Researcher: The target is a DUF3617 domain-containing protein from Paracoccaceae: MRAALILTLALMASGASAQSLYDGTWTYLDASSCRPGSDAVIRVTGSEIRYYESLCRLSNPVPVRDMGATLYDAECAGEGDTWQHRLMLMRTEEGQLLQLTPGRAQLLNACPADSPAEAPGK

The starting minibinder is: VDFDAILAEMERALERMDVSNPRNLRSFKDEHLDRLKKLGASEEVLRRFEQVYRKAWRRLERQ

Predicted structure:
């Protein structure tokens, strides 16, 4: 019983949930925008997304059945403001990141692994 | 050149912009930063533009 639960959670955990399946440096535009300090670049690290002007912490992950996606609660802050929203992430088979928020869908392209030495917009 | 009026115009345009597509914001920045530089804008004016642009980008991120 415990072993089967561990095995199931280990598939979610063993490379992905300790570091999210969505970890990486991503761009709203093309690879040429993957420069350090770019406004188009975001960085996903574990349960954190760093945007150009904000930071969101993700919590309460809910795998979406048969979608290869995870729904989160996002708590965000930037420039003295805070806000909250639902957020879904999905990796496409083409290696892109789909980011959904209420009323919005954005498809981001992967940046090369050596692209950002630093997180954008801190 | 009246940079205060130019910056106010740019701020209004950004406030009305549909920020659902980040390409709209990036195209605006590229066009208007070039315009300001060609007009001889000081570093202070360029920083004020960047603040206005960042405000619009925050609107994208908050949605």
């Amino acid at each position: 019983m415990r072993a089967a639960l561990i095995l199931t959670l280990a598939l979610m955990a063993s490379g992905a949930s300790a570091q999210s399946l969505y970890d990486g440096t991503w761009t709203y535009l093309d690879a040429s925008s993957c420069r350090p300090g770019s406004d188009a670049v975001i960085r996903v690290t574990g349960s954190e997304i760093r945007y150009y002007e904000s930071l969101c912490r993700l919590s309460n992950p809910v795998p979406v059945r048969d979608m290869g996606a995870t729904l989160y609660d996002a708590e965000c802050a930037g420039e003295g403001d805070t806000w909250q929203h639902r957020l879904m992430l999905m990796r496409t088979e083409e290696g892109q990141l789909l980011q959904l928020t209420p009323g919005r869908a954005q498809l981001l392209n992967a940046c090369p692994a050596d692209s950002p030495a630093e997180a954008p917009g801190k | 050149v009246d940079f205060d009026a130019i910056l106010a115009e740019m701020e209004r345009a950004l406030e009305r912009m549909d920020v659902s597509n980040p390409r709209n914001l990036r195209s605006f920045k590229d066009e208007h930063l070039d315009r300001l530089k060609k007009l001889g804008a000081s570093e202070e004016v360029l920083r004020r533009f960047e603040q206005v642009y960042r405000k619009a980008w925050r609107r994208l991120e908050r949605q």

Modeller: All structures and binding outcomes here are computed predictions, not experimental measurements.

Researcher: Is the R23E+R62N mutant predicted to bind better than the starting design?

Modeller: No, it is predicted worse, so the start remains our reference, the best design so far. There, binder R23 in helix 2 rests on target L29, while binder R62 in helix 3 lies against target W83 and forms a salt bridge with D81. The mutant cannot be placed reliably. Losing positive charge near an acidic surface may hurt, but the substitutions cannot be judged separately.

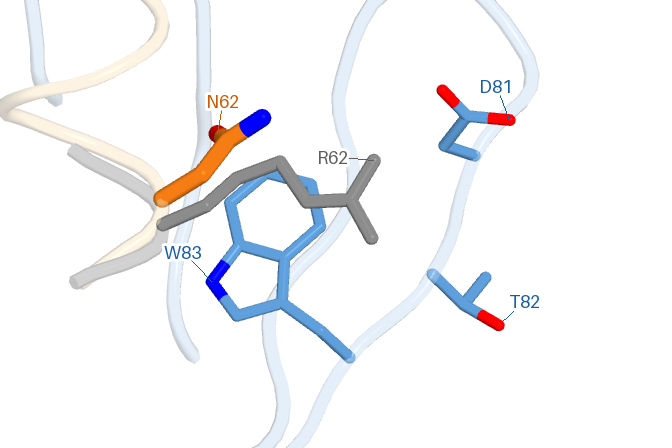
R62N near target D81, T82 and W83, with the old side chain gray, the new one orange and target residues blue. Each close-up shows one of several predicted models, with close polar atoms joined by dashes; the discussion ignores those that don't recur across predictions.

Researcher: If you tried R58E in the binder, what outcome would you anticipate?

Modeller: A decline in predicted binding. Binder R58, in helix 3, touches target E79 and pairs with the charge of target E53. A glutamate would probably repel both, which may be why no dependable complex emerges.

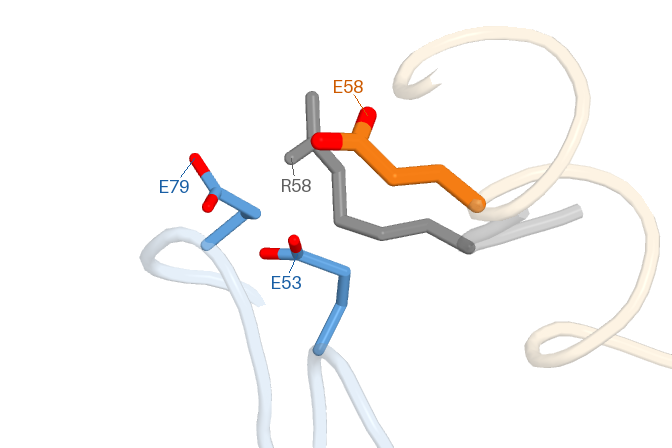
R58E with target E53 and E79.

Researcher: In which direction does E61Y push predicted binding?

Modeller: Downward. Binder E61, in helix 3, sits against target Y51 and hydrogen-bonds to the target backbone at Y52, E53 and S54, as well as to the S54 side chain. A carboxylate suits a loop offering backbone NH groups. Bulky, neutral tyrosine probably cannot reproduce that fit, and the mutant's placement is uncertain.

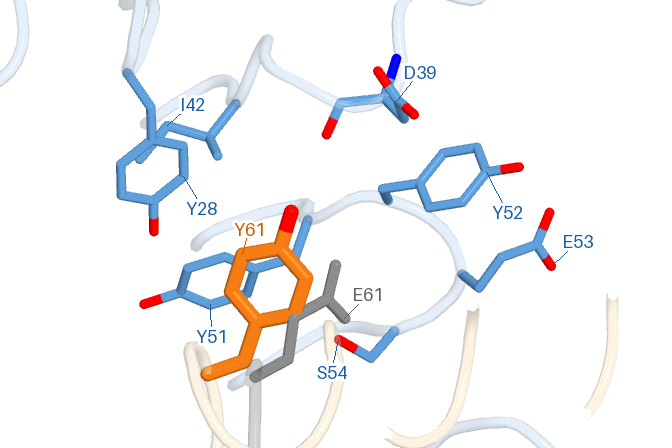
E61Y with target Y51, Y52, E53 and S54.

Researcher: Is R26K+W57L predicted to be the better binder?

Modeller: No, predicted worse, with no clear binding mode. In the reference, binder R26 in helix 2 touches target L29 and forms a salt bridge with D39. Binder W57 in helix 3 lies against target Y28, D39, A40 and Y52, hydrogen-bonding to the D39 backbone. Leucine lacks both the broad ring and its NH donor, a plausible cost, though R26K may contribute.

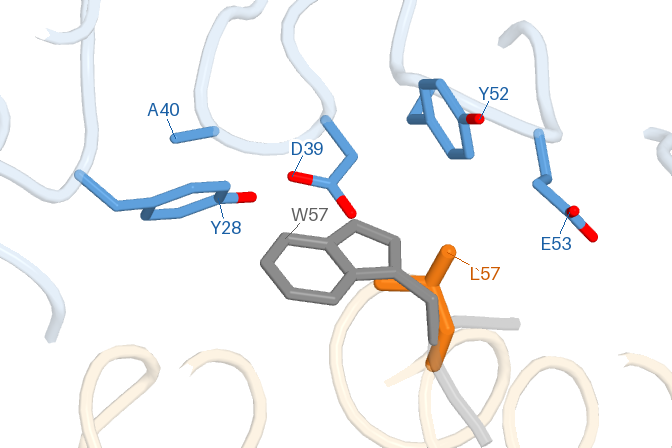
W57L with target Y28, D39, A40 and Y52.

Researcher: What would you anticipate from R54K+R62K?

Modeller: An improvement in predicted binding, making this the new reference. Both positions are in helix 3. Binder K54 still touches target Y52 and E53, though here it lacks arginine's hydrogen bond to Y52 and salt bridge to E53. Binder K62 preserves the contact with target W83 and the salt bridge to D81. Lysine keeps the charge with a smaller tip, but the contacts do not explain the gain, and neither substitution can take sole credit.

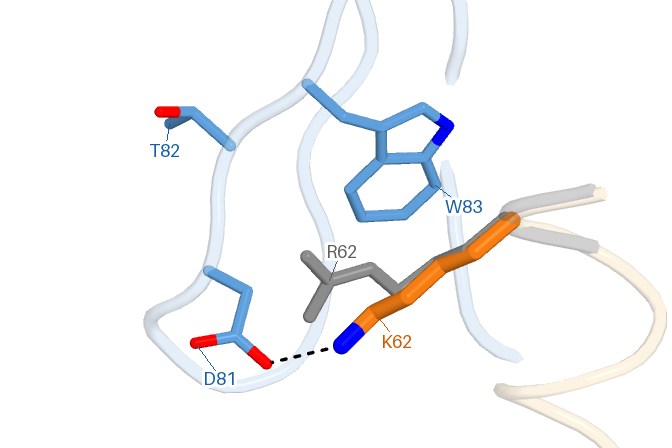
R62K with target D81, T82 and W83.

Researcher: Which way does R23Y+E61A move binding?

Modeller: Sharply downward in the prediction, leaving no trustworthy complex. Alanine cannot make the side-chain hydrogen bonds that tie binder E61 to the target's Y52 to S54 loop. That is a likely cost, although replacing binder R23, which leans on target L29, may also matter.

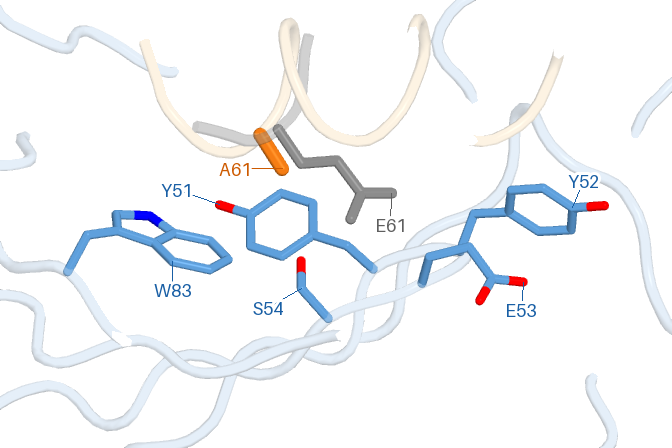
E61A with target Y51 through S54 and W83.

Researcher: Is R26E+E61Q predicted to improve on the reference?

Modeller: No, it is predicted far worse, and its position on the target is unresolved. R26E puts a negative charge where the binder paired with target D39. E61Q keeps roughly the same shape but trades an acceptor oxygen for an NH2 group, which may suit the target's loop backbone less well. Either could be responsible.

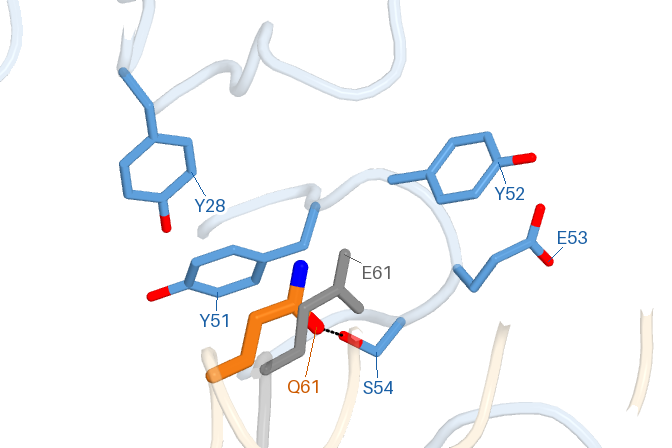
E61Q with target Y28 and Y51 through S54.

Researcher: If you tried M17L+E50V, what would you expect?

Modeller: Better predicted binding, and both substitutions join the two lysines in the reference. Binder position 17, in a loop, has no persistent target contact as methionine or leucine. Position 50, in helix 3, only grazes target Y52 before and after. Removing a negative charge near an acidic target might help, as might a change within the binder's fold, but the contacts leave the gain unexplained.

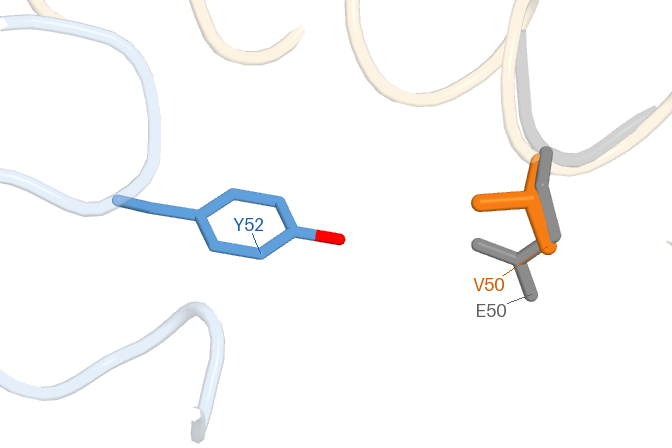
E50V with target Y52.

Researcher: In which direction does R58H push modelled binding?

Modeller: Steeply downward. Binder H58 touches target G78, E79, D81 and W83 and hydrogen-bonds to D81, but arginine's salt bridge to target E53 is gone, and binder K62 no longer nestles against D81. Together with R58E, this suggests that the site needs a long, positive side chain, and that the new contacts of a mostly neutral histidine cannot compensate.

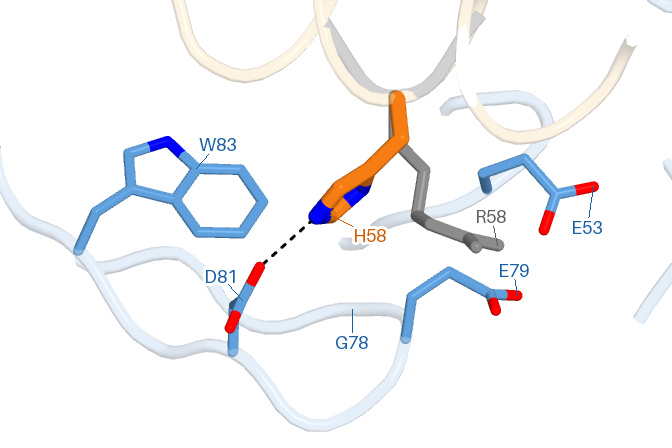
R58H with target E53, G78, E79, D81 and W83.

Researcher: Is R26W+Y53R predicted to be the better binder?

Modeller: No, predicted far worse, without a convincing bound arrangement. Both substitutions remove partners of target D39: binder R26 supplies a salt bridge, and binder Y53, in helix 3, rests against it and supplies a hydrogen bond. Tryptophan may be too bulky, or flexible arginine a poor stand-in for the tyrosine ring; this pair cannot tell us which.

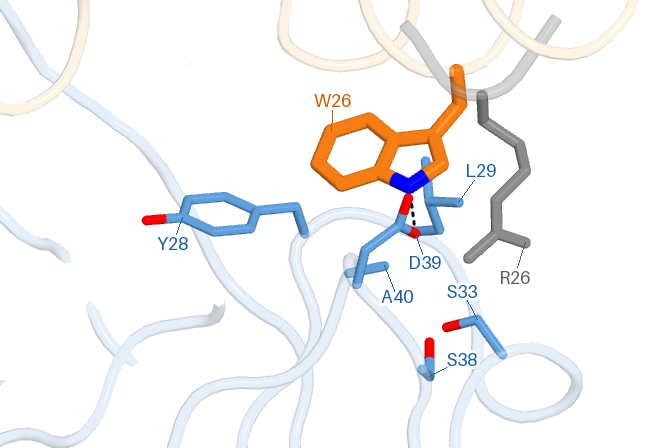
R26W with target Y28, L29, D39 and A40.

Researcher: What outcome would you anticipate for R26F?

Modeller: A predicted improvement, so F26 enters the reference. It gives up the salt bridge to target D39 but lies against target Y28, L29, D39 and A40. Binder Y53 also gains contact with target Y52, while binder R23 comes off target L29 and binder W57 off target A40. The patch offers aromatic and aliphatic surface, so covering it with a phenyl ring is plausibly worth more than the charge pair.

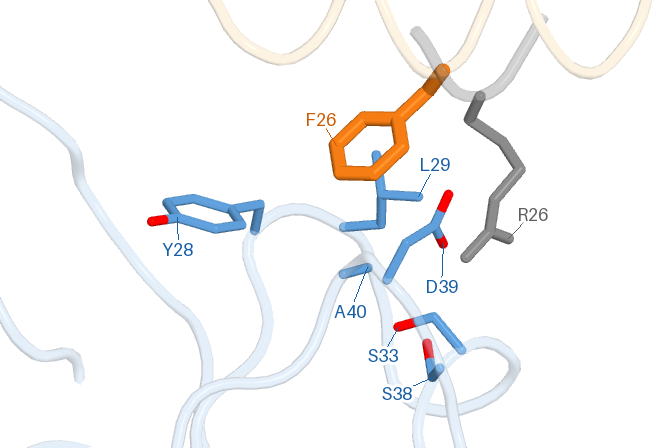
R26F with target Y28, L29, D39 and A40.

Researcher: Where does K54H take predicted binding?

Modeller: Far downward. In the current reference, binder K54 touches target Y52 and E53 and does form a salt bridge with E53. Histidine touches and hydrogen-bonds to Y52 but loses E53. Binder R58 also loses its salt bridge to E53, and binder Y53 its contact with target Y52. A shorter, mostly neutral side chain seems to unsettle the neighbouring interactions too.

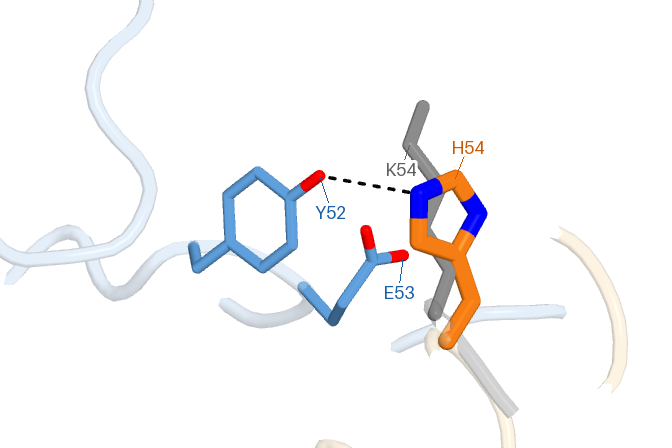
K54H with target Y52 and E53.

Researcher: Is E61Q+K62R predicted to bind better?

Modeller: No, the prediction is far worse. Binder Q61 retains hydrogen bonds to target S54 and, through its own backbone, W83, but loses those to the backbone of target Y52 to S54. Binder R62 makes no lasting contact where lysine engaged target D81 and W83. Binder R58 also leaves target E53 and binder W57 slips off target D39, although binder R23 regains target L29. Since arginine at 62 engages the target in the starting design, I suspect E61Q, but it is not isolated here.

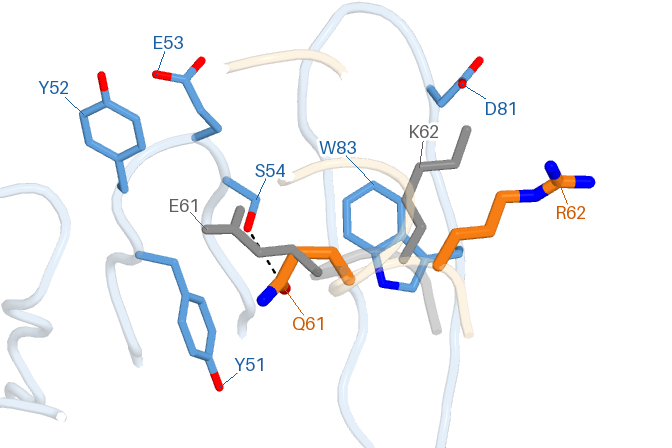
E61Q+K62R with target Y51 through S54, D81 and W83.

Researcher: If you tried K54F, what would you anticipate?

Modeller: A large decline in predicted binding, with no reliable placement. Phenylalanine could in principle lie against target Y52, but it cannot replace lysine's charge pairing with target E53. As with histidine, the result suggests that a flexible, positive side chain suits binder position 54 better than a ring.

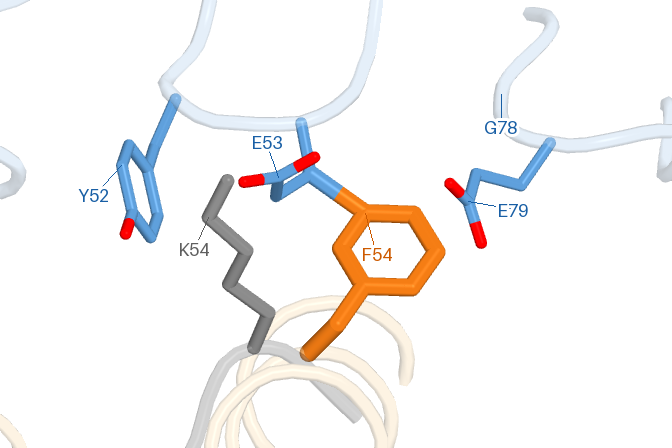
K54F with target Y52, E53, G78 and E79.

Researcher: In which direction does K37E+A56G push binding?

Modeller: Nowhere much; predicted binding is comparable, and the reference stays. Binder positions 37, in helix 2, and 56, in helix 3, have no sustained target contact before or after. Binder W57 no longer rests on target D39, at no evident cost. The charge reversal and the helix-weakening glycine are probably tolerated because they lie outside the contact surface.

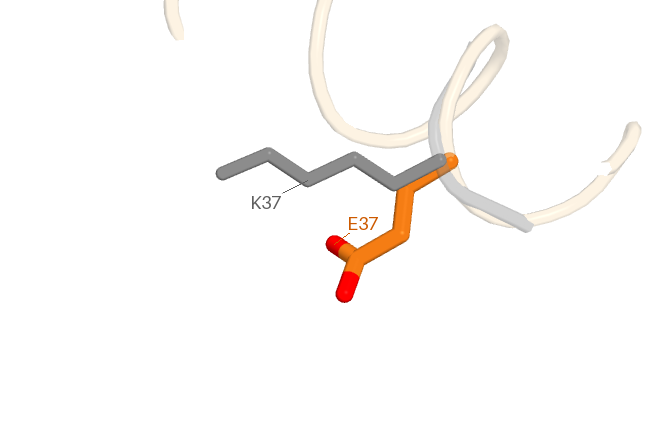
K37E, with no target residue near enough to be drawn.

Researcher: Is F26R+E61D predicted to be the better binder?

Modeller: No, predicted far worse, and the complex is poorly defined. F26R undoes a favorable substitution, removing the ring from target Y28, L29, D39 and A40. E61D keeps the charge but shortens the side chain by a carbon, perhaps leaving the target's loop backbone out of reach. How the loss divides between them is unknown.

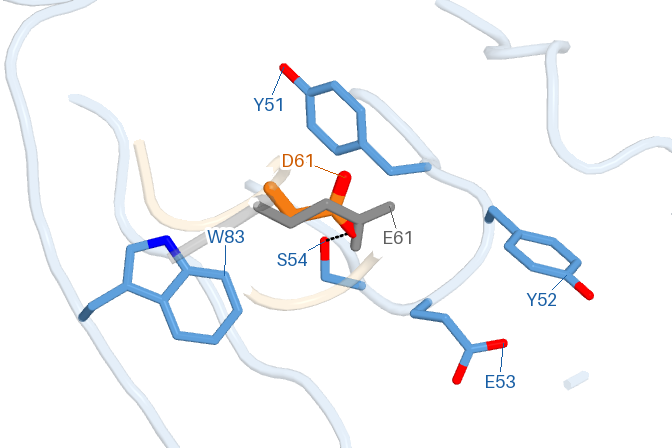
E61D with target Y51 through S54 and W83.

Researcher: Which design is best overall?

Modeller: The one carrying M17L+R26F+E50V+R54K+K62, the last from R62K, which is predicted to bind far better than the start, with a confidently modelled interface: VDFDAILAEMERALERLDVSNPRNLFSFKDEHLDRLKKLGASEEVLRRFVQVYKKAWRRLEKQ

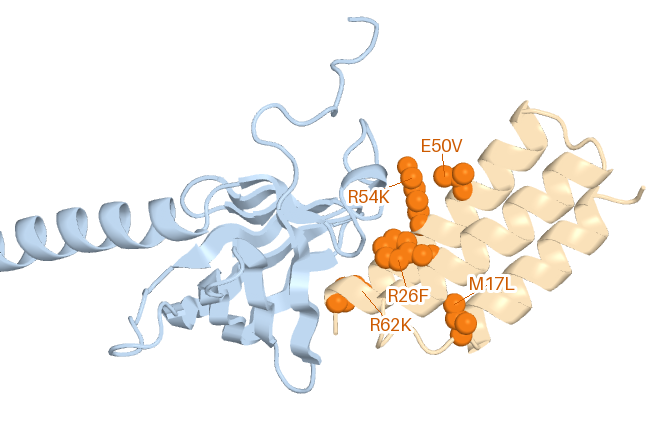
The whole final complex, with the target pale blue, the binder pale orange and side chains that differ from the start as orange spheres.

Researcher: What does this target want from a binder?

Modeller: The predictions favor glutamate at binder position 61, hydrogen-bonded to the target's Y52 to S54 loop. Every mutant replacing it fares worse, though only E61Y stands alone. Around it they favor long, positive side chains: binder K54 and R58 at target E53, and binder K62 at target D81 and W83.

They also favor aromatic cover for the target's Y28, L29, D39, A40 and Y52 surface. Phenylalanine at binder position 26 has direct support, while binder Y53 and W57 are supported by their contacts and by paired substitutions. Binder K29 supplies a salt bridge to target D39, and binder P22 rests on target Y28 and Q106.

The predictions argue against glutamate or histidine at binder position 58, rings at 54, and changing the length or charge of E61. They favor giving up a salt bridge at 26, where a ring finds nonpolar surface, while keeping the positive charges that face target E53.